The starting design is a small helical binder that lays its third helix across a largely helical, acid-rich face of cytochrome c from Hydrocarboniphaga. A computational model judges predicted interfaces here, so every structure and every change in binding is calculated, not measured.

Target: MRSVWKWSVWLSLIVSSVSPALAVELEGFDKDVMQAMDDAFKDLEPVIGARNTEAAISDVQVLLEGYQWTGDYFKARTDTPDAVQWNAEGHALLESVLASLNRQDFEKAAESARATAKNCKACHEVYKKSLSR

Starting binder: SERARRIFEEILRQANISVERVREDYKLYLAIFAYKLRKAGGDVRVAAREMVGMLRRPYPDAPRPKSVDEAADAVNRKYGQ

A model of the two together, with the target as the first chain:
Amino acid sequence: MRSVWKWSVWLSLIVSSVSPALAVELEGFDKDVMQAMDDAFKDLEPVIGARNTEAAISDVQVLLEGYQWTGDYFKARTDTPDAVQWNAEGHALLESVLASLNRQDFEKAAESARATAKNCKACHEVYKKSLSR
Amino acid sequence: SERARRIFEEILRQANISVERVREDYKLYLAIFAYKLRKAGGDVRVAAREMVGMLRRPYPDAPRPKSVDEAADAVNRKYGQ
């Protein structure tokens, strides 16, 4: 098992709070925004593969606006610096997807979309219990 | 698109959510609505139903004299094909 449980604090004999071993509570997070992003993301690579520029840009716009929303959410917190970093990286990758689509470079667009998927998955694995609530 | 924007603003009206209240999230929810409309094949009733239902979470205090389905039907009567 990998060290994806970095909130699994070392259990010192004095540890009276095991809350850090649990998922971070994401009060106020809008799960419907996350679901819309997930839906658009699952659609994105297929529509790029079909060279459907209009559908791909529509999906990217949902993702760009969703990444903005989630970025603002995590930046307002003090306990999720890894999410802020992943969000900034994913946003930049989505800008690359959009730029590639605007020049009809579907191979680069697909490459950037796959990189965004890995970014989204990395953040999701750390926060998935909180995001699925 | 301009048509998606007009329909989205009618969705807000039927959900009793002012455009001013949406503010910084306007572009987010418009983009989501445009996506839902495309995935619904242009079916305004289907996309509006999903969008009205979604907007109930961020705006829980908006008056709800209509059900989600009734609000979507009203949008569809105005903009459906």
């Amino acid at each position: 098992m990998r060290s994806v449980w970095k909130w699994s604090v070392w259990l010192s004999l004095i540890v009276s709070s095991v809350s850090p071993a649990l998922a971070v509570e994401l009060e106020g997070f809008d799960k419907d925004v996350m679901q819309a992003m997930d839906d658009a993301f699952k659609d994105l690579e297929p529509v790029i593969g079909a060279r459907n520029t209009e559908a791909a840009i529509s999906d990217v716009q949902v993702l760009l606006e969703g990444y903005q929303w989630t970025g603002d959410y995590f930046k307002a917190r003090t306990d999720t610096p890894d999410a802020v970093q992943w969000n900034a990286e994913g946003h930049a990758l989505l800008e690359s997807v959009l730029a590639s689509l605007n020049r009809q470079d579907f191979e680069k667009a697909a490459e950037s979309a796959r990189a965004t998927a890995k970014n989204c998955k990395a953040c999701h694995e750390v926060y998935k219990k909180s995001l699925s609530r | 698109s301009e048509r998606a924007r007009r329909i989205f603003e009618e969705i807000l009206r039927q959900a009793n959510i002012s455009v001013e209240r949406v503010r910084e999230d306007y572009k987010l929810y418009l983009a989501i609505f445009a996506y839902k409309l495309r995935k619904a094949g242009g079916d305004v009733r289907v996309a509006a139903r999903e969008m009205v239902g979604m907007l109930r979470r961020p705006y829980p205090d908006a008056p709800r004299p209509k059900s989600v389905d009734e609000a979507a039907d009203a949008v569809n009567r105005k903009y459906g094909q």

On the third helix, binder L28, A31, I32 and Y35 cover a nonpolar strip that includes target V33, A36, A40, V62 and W69. Binder R38 and K39 meet target acids, while M54 and R57 on the fourth helix reach target D32.

What happens with Y35S and K39E together? Binder Y35 lies against target D39, A40, D59 and V62, and binder K39 forms a salt bridge with target D43. The pair is predicted to weaken binding. The binder shifts, S35 keeps only a hydrogen bond to target D39, and E39 has no lasting partner. Lost nonpolar cover and an acid placed near acids could both contribute.

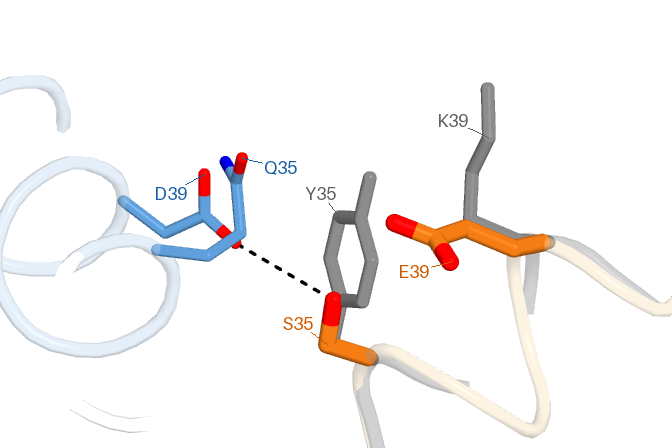
Y35S and K39E near target Q35 and D39, with the old binder overlaid on the new pose; old side chains are gray, new ones orange and target residues blue. These views use one predicted model apiece and draw its polar contacts as dashes; the text goes by what most predictions agree on, which may be fewer bonds.

How does the starting design respond to Y29F with K39L? Binder Y29 only grazes target D30 and V33, while K39 pairs with target D43. The predicted effect is strongly negative. The new phenylalanine meets the target's own F29, but L39 makes no stable contact and binder Y35 loses target D59. The missing salt bridge may matter, though neither substitution is tested alone.

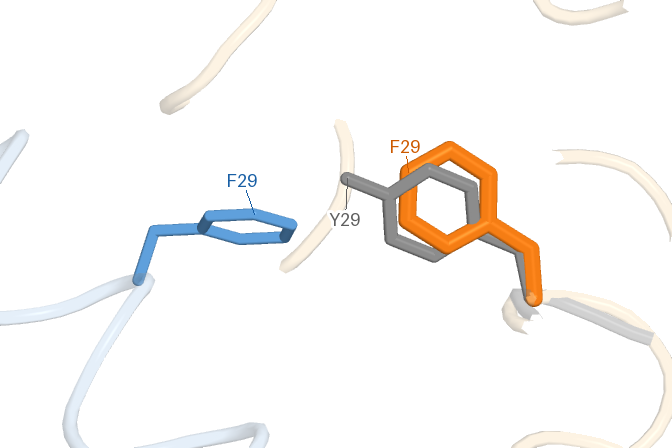
Y29F beside target F29, with the old binder overlaid on the new pose.

What about K39R alone, which offers target D43 a different positive partner? It is computed to be unfavorable. The salt bridge survives, but binder Y35 loses target D59, and R38 loses its hydrogen bond to the backbone of target A55. The bulkier charged group may disturb its neighbors.

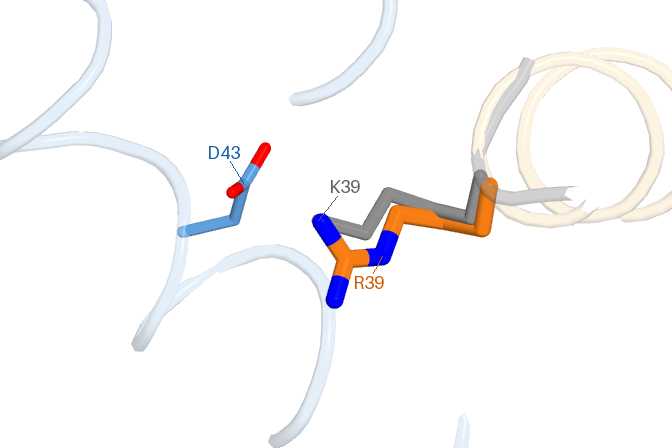
K39R beside target D43.

What follows from D25Y and M54R? Binder D25, in a loop, brushes target W69, and M54 rests on target D32 and V33. This design is predicted to weaken binding greatly. The model cannot place it reliably, so there are no new contacts to explain the loss.

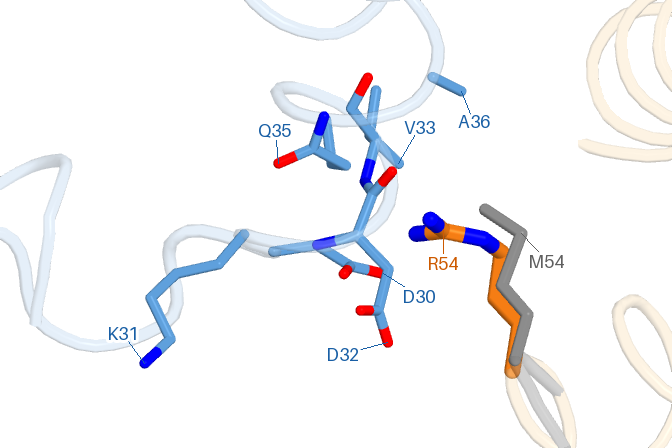
M54R overlaid on the earlier pose, near target D30, D32 and V33.

How do D25E, Y29H, Y35M and P65L fare together? Binder D25 and Y29 are marginal contacts, Y35 sits centrally against target D39, A40, D59 and V62, and P65 has no regular partner. The combination is predicted to strengthen binding, and all four substitutions enter the running best.

E25 now lies against target W69 and hydrogen-bonds to it, while M35 covers target A36, D39, A40 and V62. H29 and L65 make no lasting contact, and binder K39 trades its salt bridge for a hydrogen bond to the backbone of target D39. Glutamate's longer reach and methionine's flexible, nonpolar chain are plausible benefits, but neither is isolated.

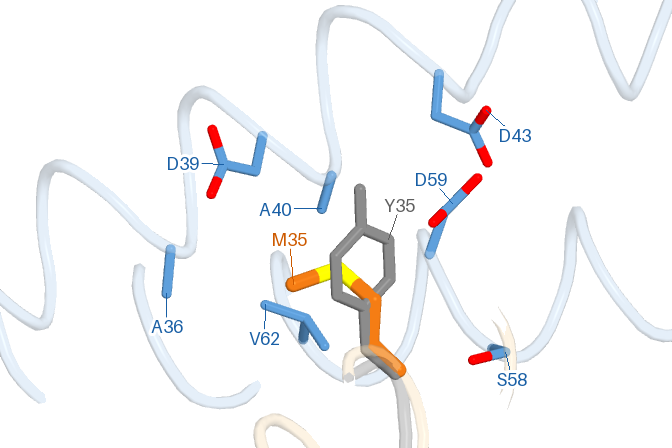
Y35M among target A36, D39, A40 and V62.

What does P58K do on the fourth helix, where the binder's proline only skims target D30? The predicted effect is positive, and K58 joins the running best. It forms a salt bridge with target D30. This lone substitution probably helps by giving a nearly unused acid a partner, and removing proline may also suit the helix.

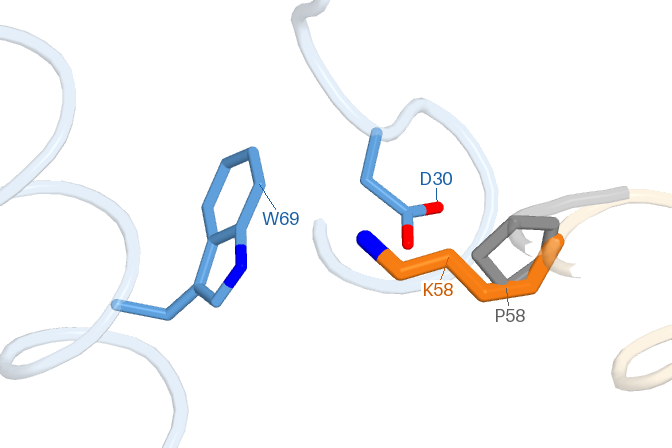
P58K with target D30 and W69.

How does A31I compare with the running best, whose alanine sits close against target V62? It is computed to be highly unfavorable. I31 touches target V62 and E65, and some contacts appear elsewhere, but binder E25 loses target W69 and binder I32 loses target A36. The branched side chain likely needs more room than this spot offers, displacing its neighbors.

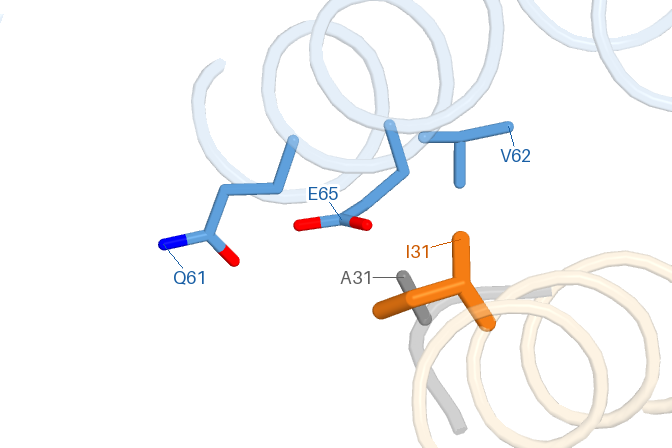
A31I beside target Q61, V62 and E65.

What is the effect of R57H, at the binder arginine that forms a salt bridge with target D32? Binding is predicted to weaken sharply. H57 makes a hydrogen bond in place of the salt bridge, and binder L28 loses target V33. Shorter and mostly neutral, histidine seems a poor match for this acid.

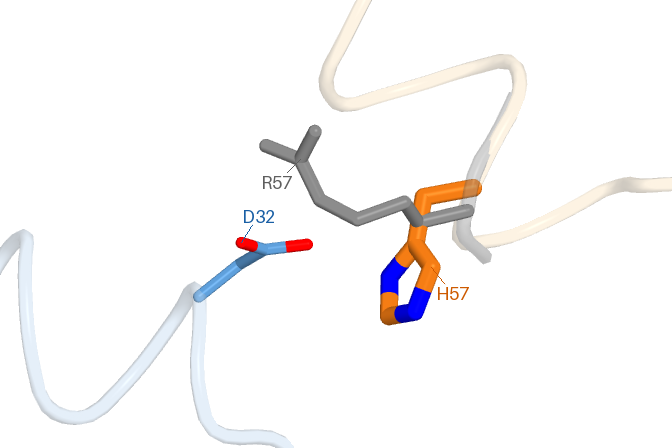
R57H beside target D32.

What comes of I32E with K58R? Binder I32 rests on target A36, and K58 pairs with target D30. The predicted effect is negative and large, with no trustworthy placement of the binder. Arginine preserves the charge at 58, so an acid on the nonpolar strip is the likelier culprit, but that remains an inference.

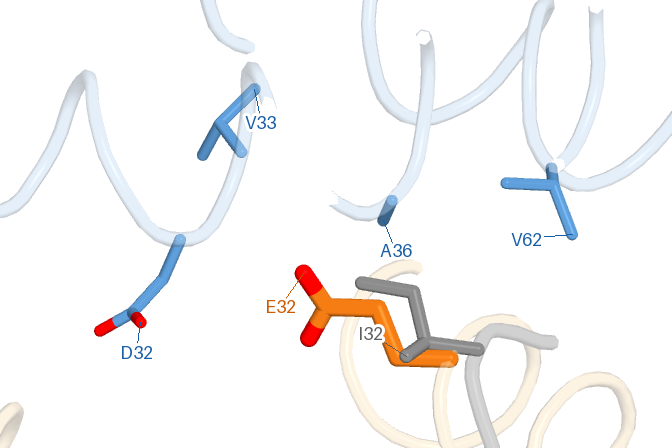
I32E with target D32, V33, A36 and V62.

What if E25M is combined with K39M? Binder E25 hydrogen-bonds to target W69, while K39 touches target D43 and hydrogen-bonds to the backbone of target D39. Predicted binding is essentially unchanged, and the running best stays. Both hydrogen bonds disappear, yet M25 still lies against W69 and M39 against D43. In this background, a long chain making contact may be enough at each position, unless the two effects cancel.

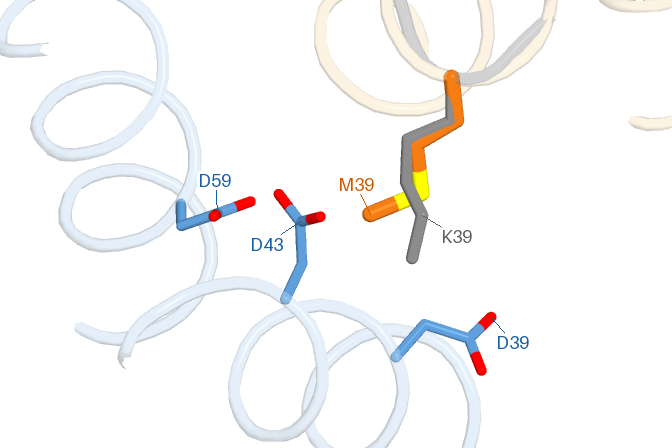
K39M near target D39, D43 and D59.

Where do I32W and R38D lead? Binder I32 meets target A36, while R38 forms salt bridges with target D43 and D59, hydrogen-bonds to S58 and touches A55. The design is computed to be very unfavorable, and its position on the target is uncertain. Tryptophan may crowd the strip and aspartate would be expected to repel the two acids, but their shares cannot be separated.

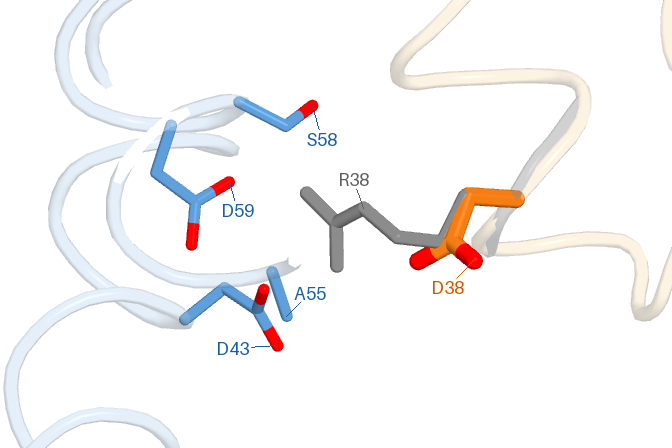
R38D overlaid on the earlier pose, near target D43, A55, S58 and D59.

How does the running best take E25K, K27F, K39E and M54E? These binder positions contact target W69, E65, D39 with D43, and D32, respectively. The set is predicted to weaken binding substantially, and the binder docks differently. K25 pairs with target D43, F27 meets target Q35, A36 and D39, E54 hydrogen-bonds to target S58, and E39 has no steady partner. Adding acids opposite an acidic surface may make the original arrangement untenable.

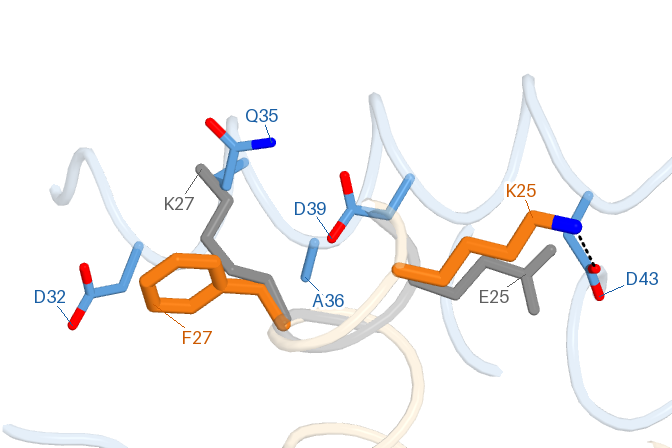
K27F and E25K near target Q35, A36, D39 and D43, with the old binder overlaid on the new pose.

What does I32Y do by itself, at the binder's contact with target A36? Its predicted effect is strongly negative. Y32 retains A36 and adds a hydrogen bond to target D39, and binder K36 and K39 gain salt bridges. However, binder M35 loses A36, and K39 loses its bond to the target backbone. The ring probably crowds the central packing, at a cost that extra polar contacts do not repay.

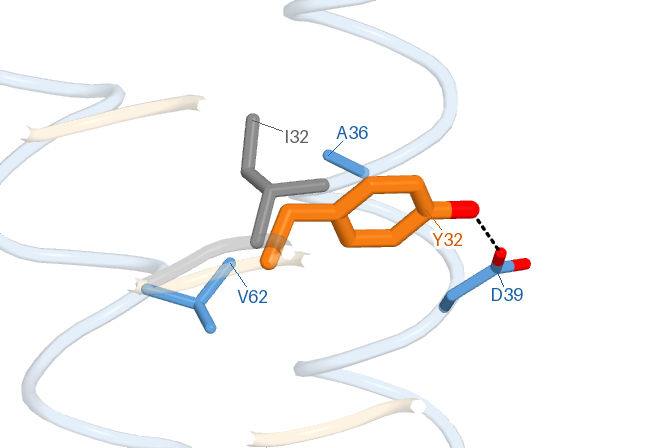
I32Y among target A36, D39 and V62.

What results from E25D, K27Y, R38M and M54Q? Binder E25 touches target W69, K27 touches target E65, R38 bridges target D43 and D59, and M54 touches target D32. Together they are computed to be markedly unfavorable. D25 and Y27 hardly reach their partners, Q54 stays against D32, and M38 merely touches D43. Losing the arginine's salt bridges is a likely cause, though the other substitutions may contribute.

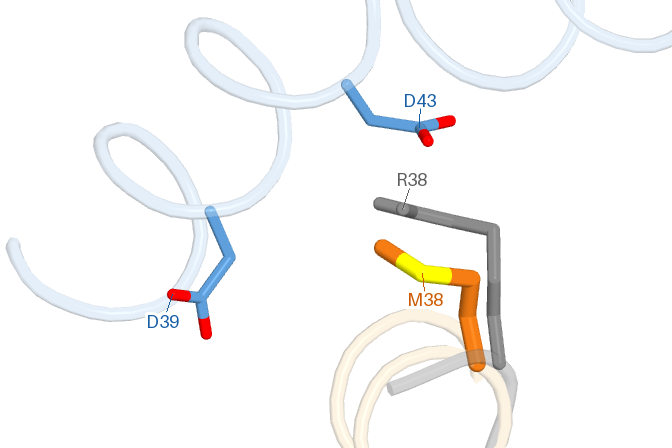
R38M near target D39 and D43, with the old binder overlaid on the new pose.

What about V22A with K27G? Binder V22, on the second helix, has no persistent target contact, and K27 lies against target E65. The pair is predicted to strengthen binding and becomes part of the running best. A22 remains out of contact, G27 only grazes E65, and binder L28 loses target V33. The contacts do not explain the gain.

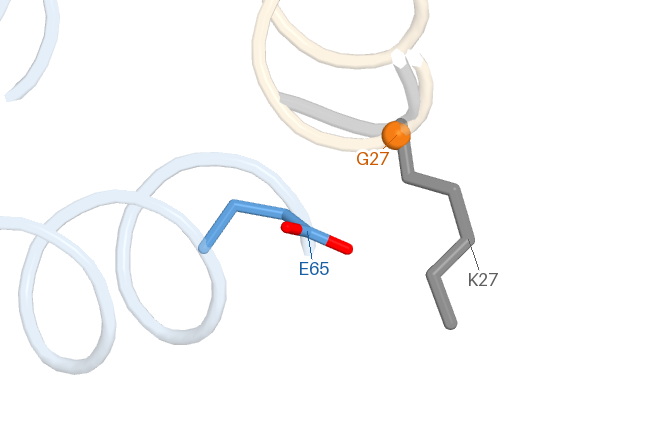
K27G beside target E65.

How does R38N fare alone, replacing the binder arginine that engages target D43, A55, S58 and D59? It is predicted to weaken binding greatly. N38 scarcely reaches D43, both salt bridges vanish, and binder M35 loses target A36. Small nonpolar gains elsewhere do not compensate. This site appears to need length and positive charge, consistent with the designs carrying aspartate or methionine here.

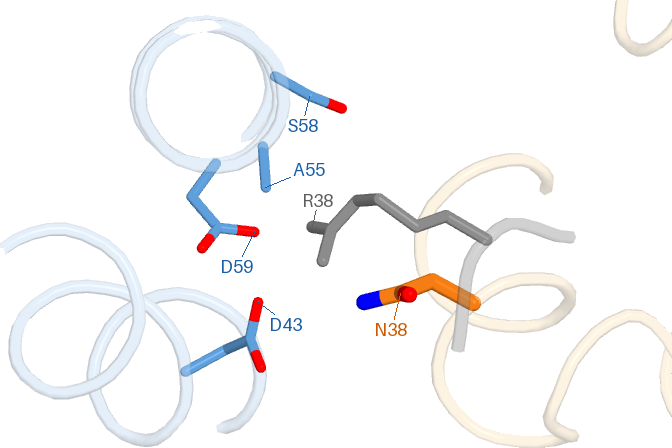
R38N near target D43, A55, S58 and D59.

The best design overall carries V22A, D25E, K27G, Y29H, Y35M, P58K and P65L. It is predicted to bind far more strongly than the starting design, and its interface is modelled with confidence.

Final binder: SERARRIFEEILRQANISVERAREEYGLHLAIFAMKLRKAGGDVRVAAREMVGMLRRKYPDAPRLKSVDEAADAVNRKYGQ

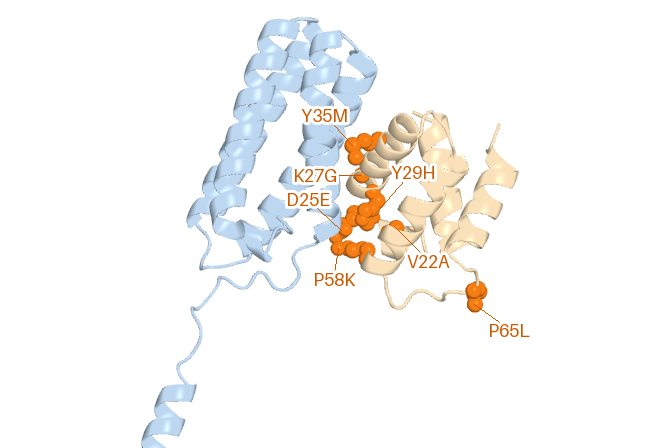
The final complex, with the target pale blue, the binder pale orange and side chains that differ from the start as orange spheres.

The predictions favor a snug nonpolar center bordered by positive charges. In the center, that means a small alanine at binder 31 against target V62, isoleucine at 32 against target A36, and methionine at 35 across target A36, A40 and V62, although that methionine arrives with other substitutions. Binder L28 and a long side chain at 25, glutamate or methionine, cover target W69. Around them, binder R38 pairs with target D43 and D59, R57 with target D32, and K58 with target D30.

Binder 39 accepts lysine or, in the one pairing tried, methionine, and 27 can do without a side chain. The predictions argue against extra bulk at 31 or 32, against shorter, neutral replacements for R38 or R57 and, less directly, against new acids at 32, 38, 39 or 54, facing this already acidic surface.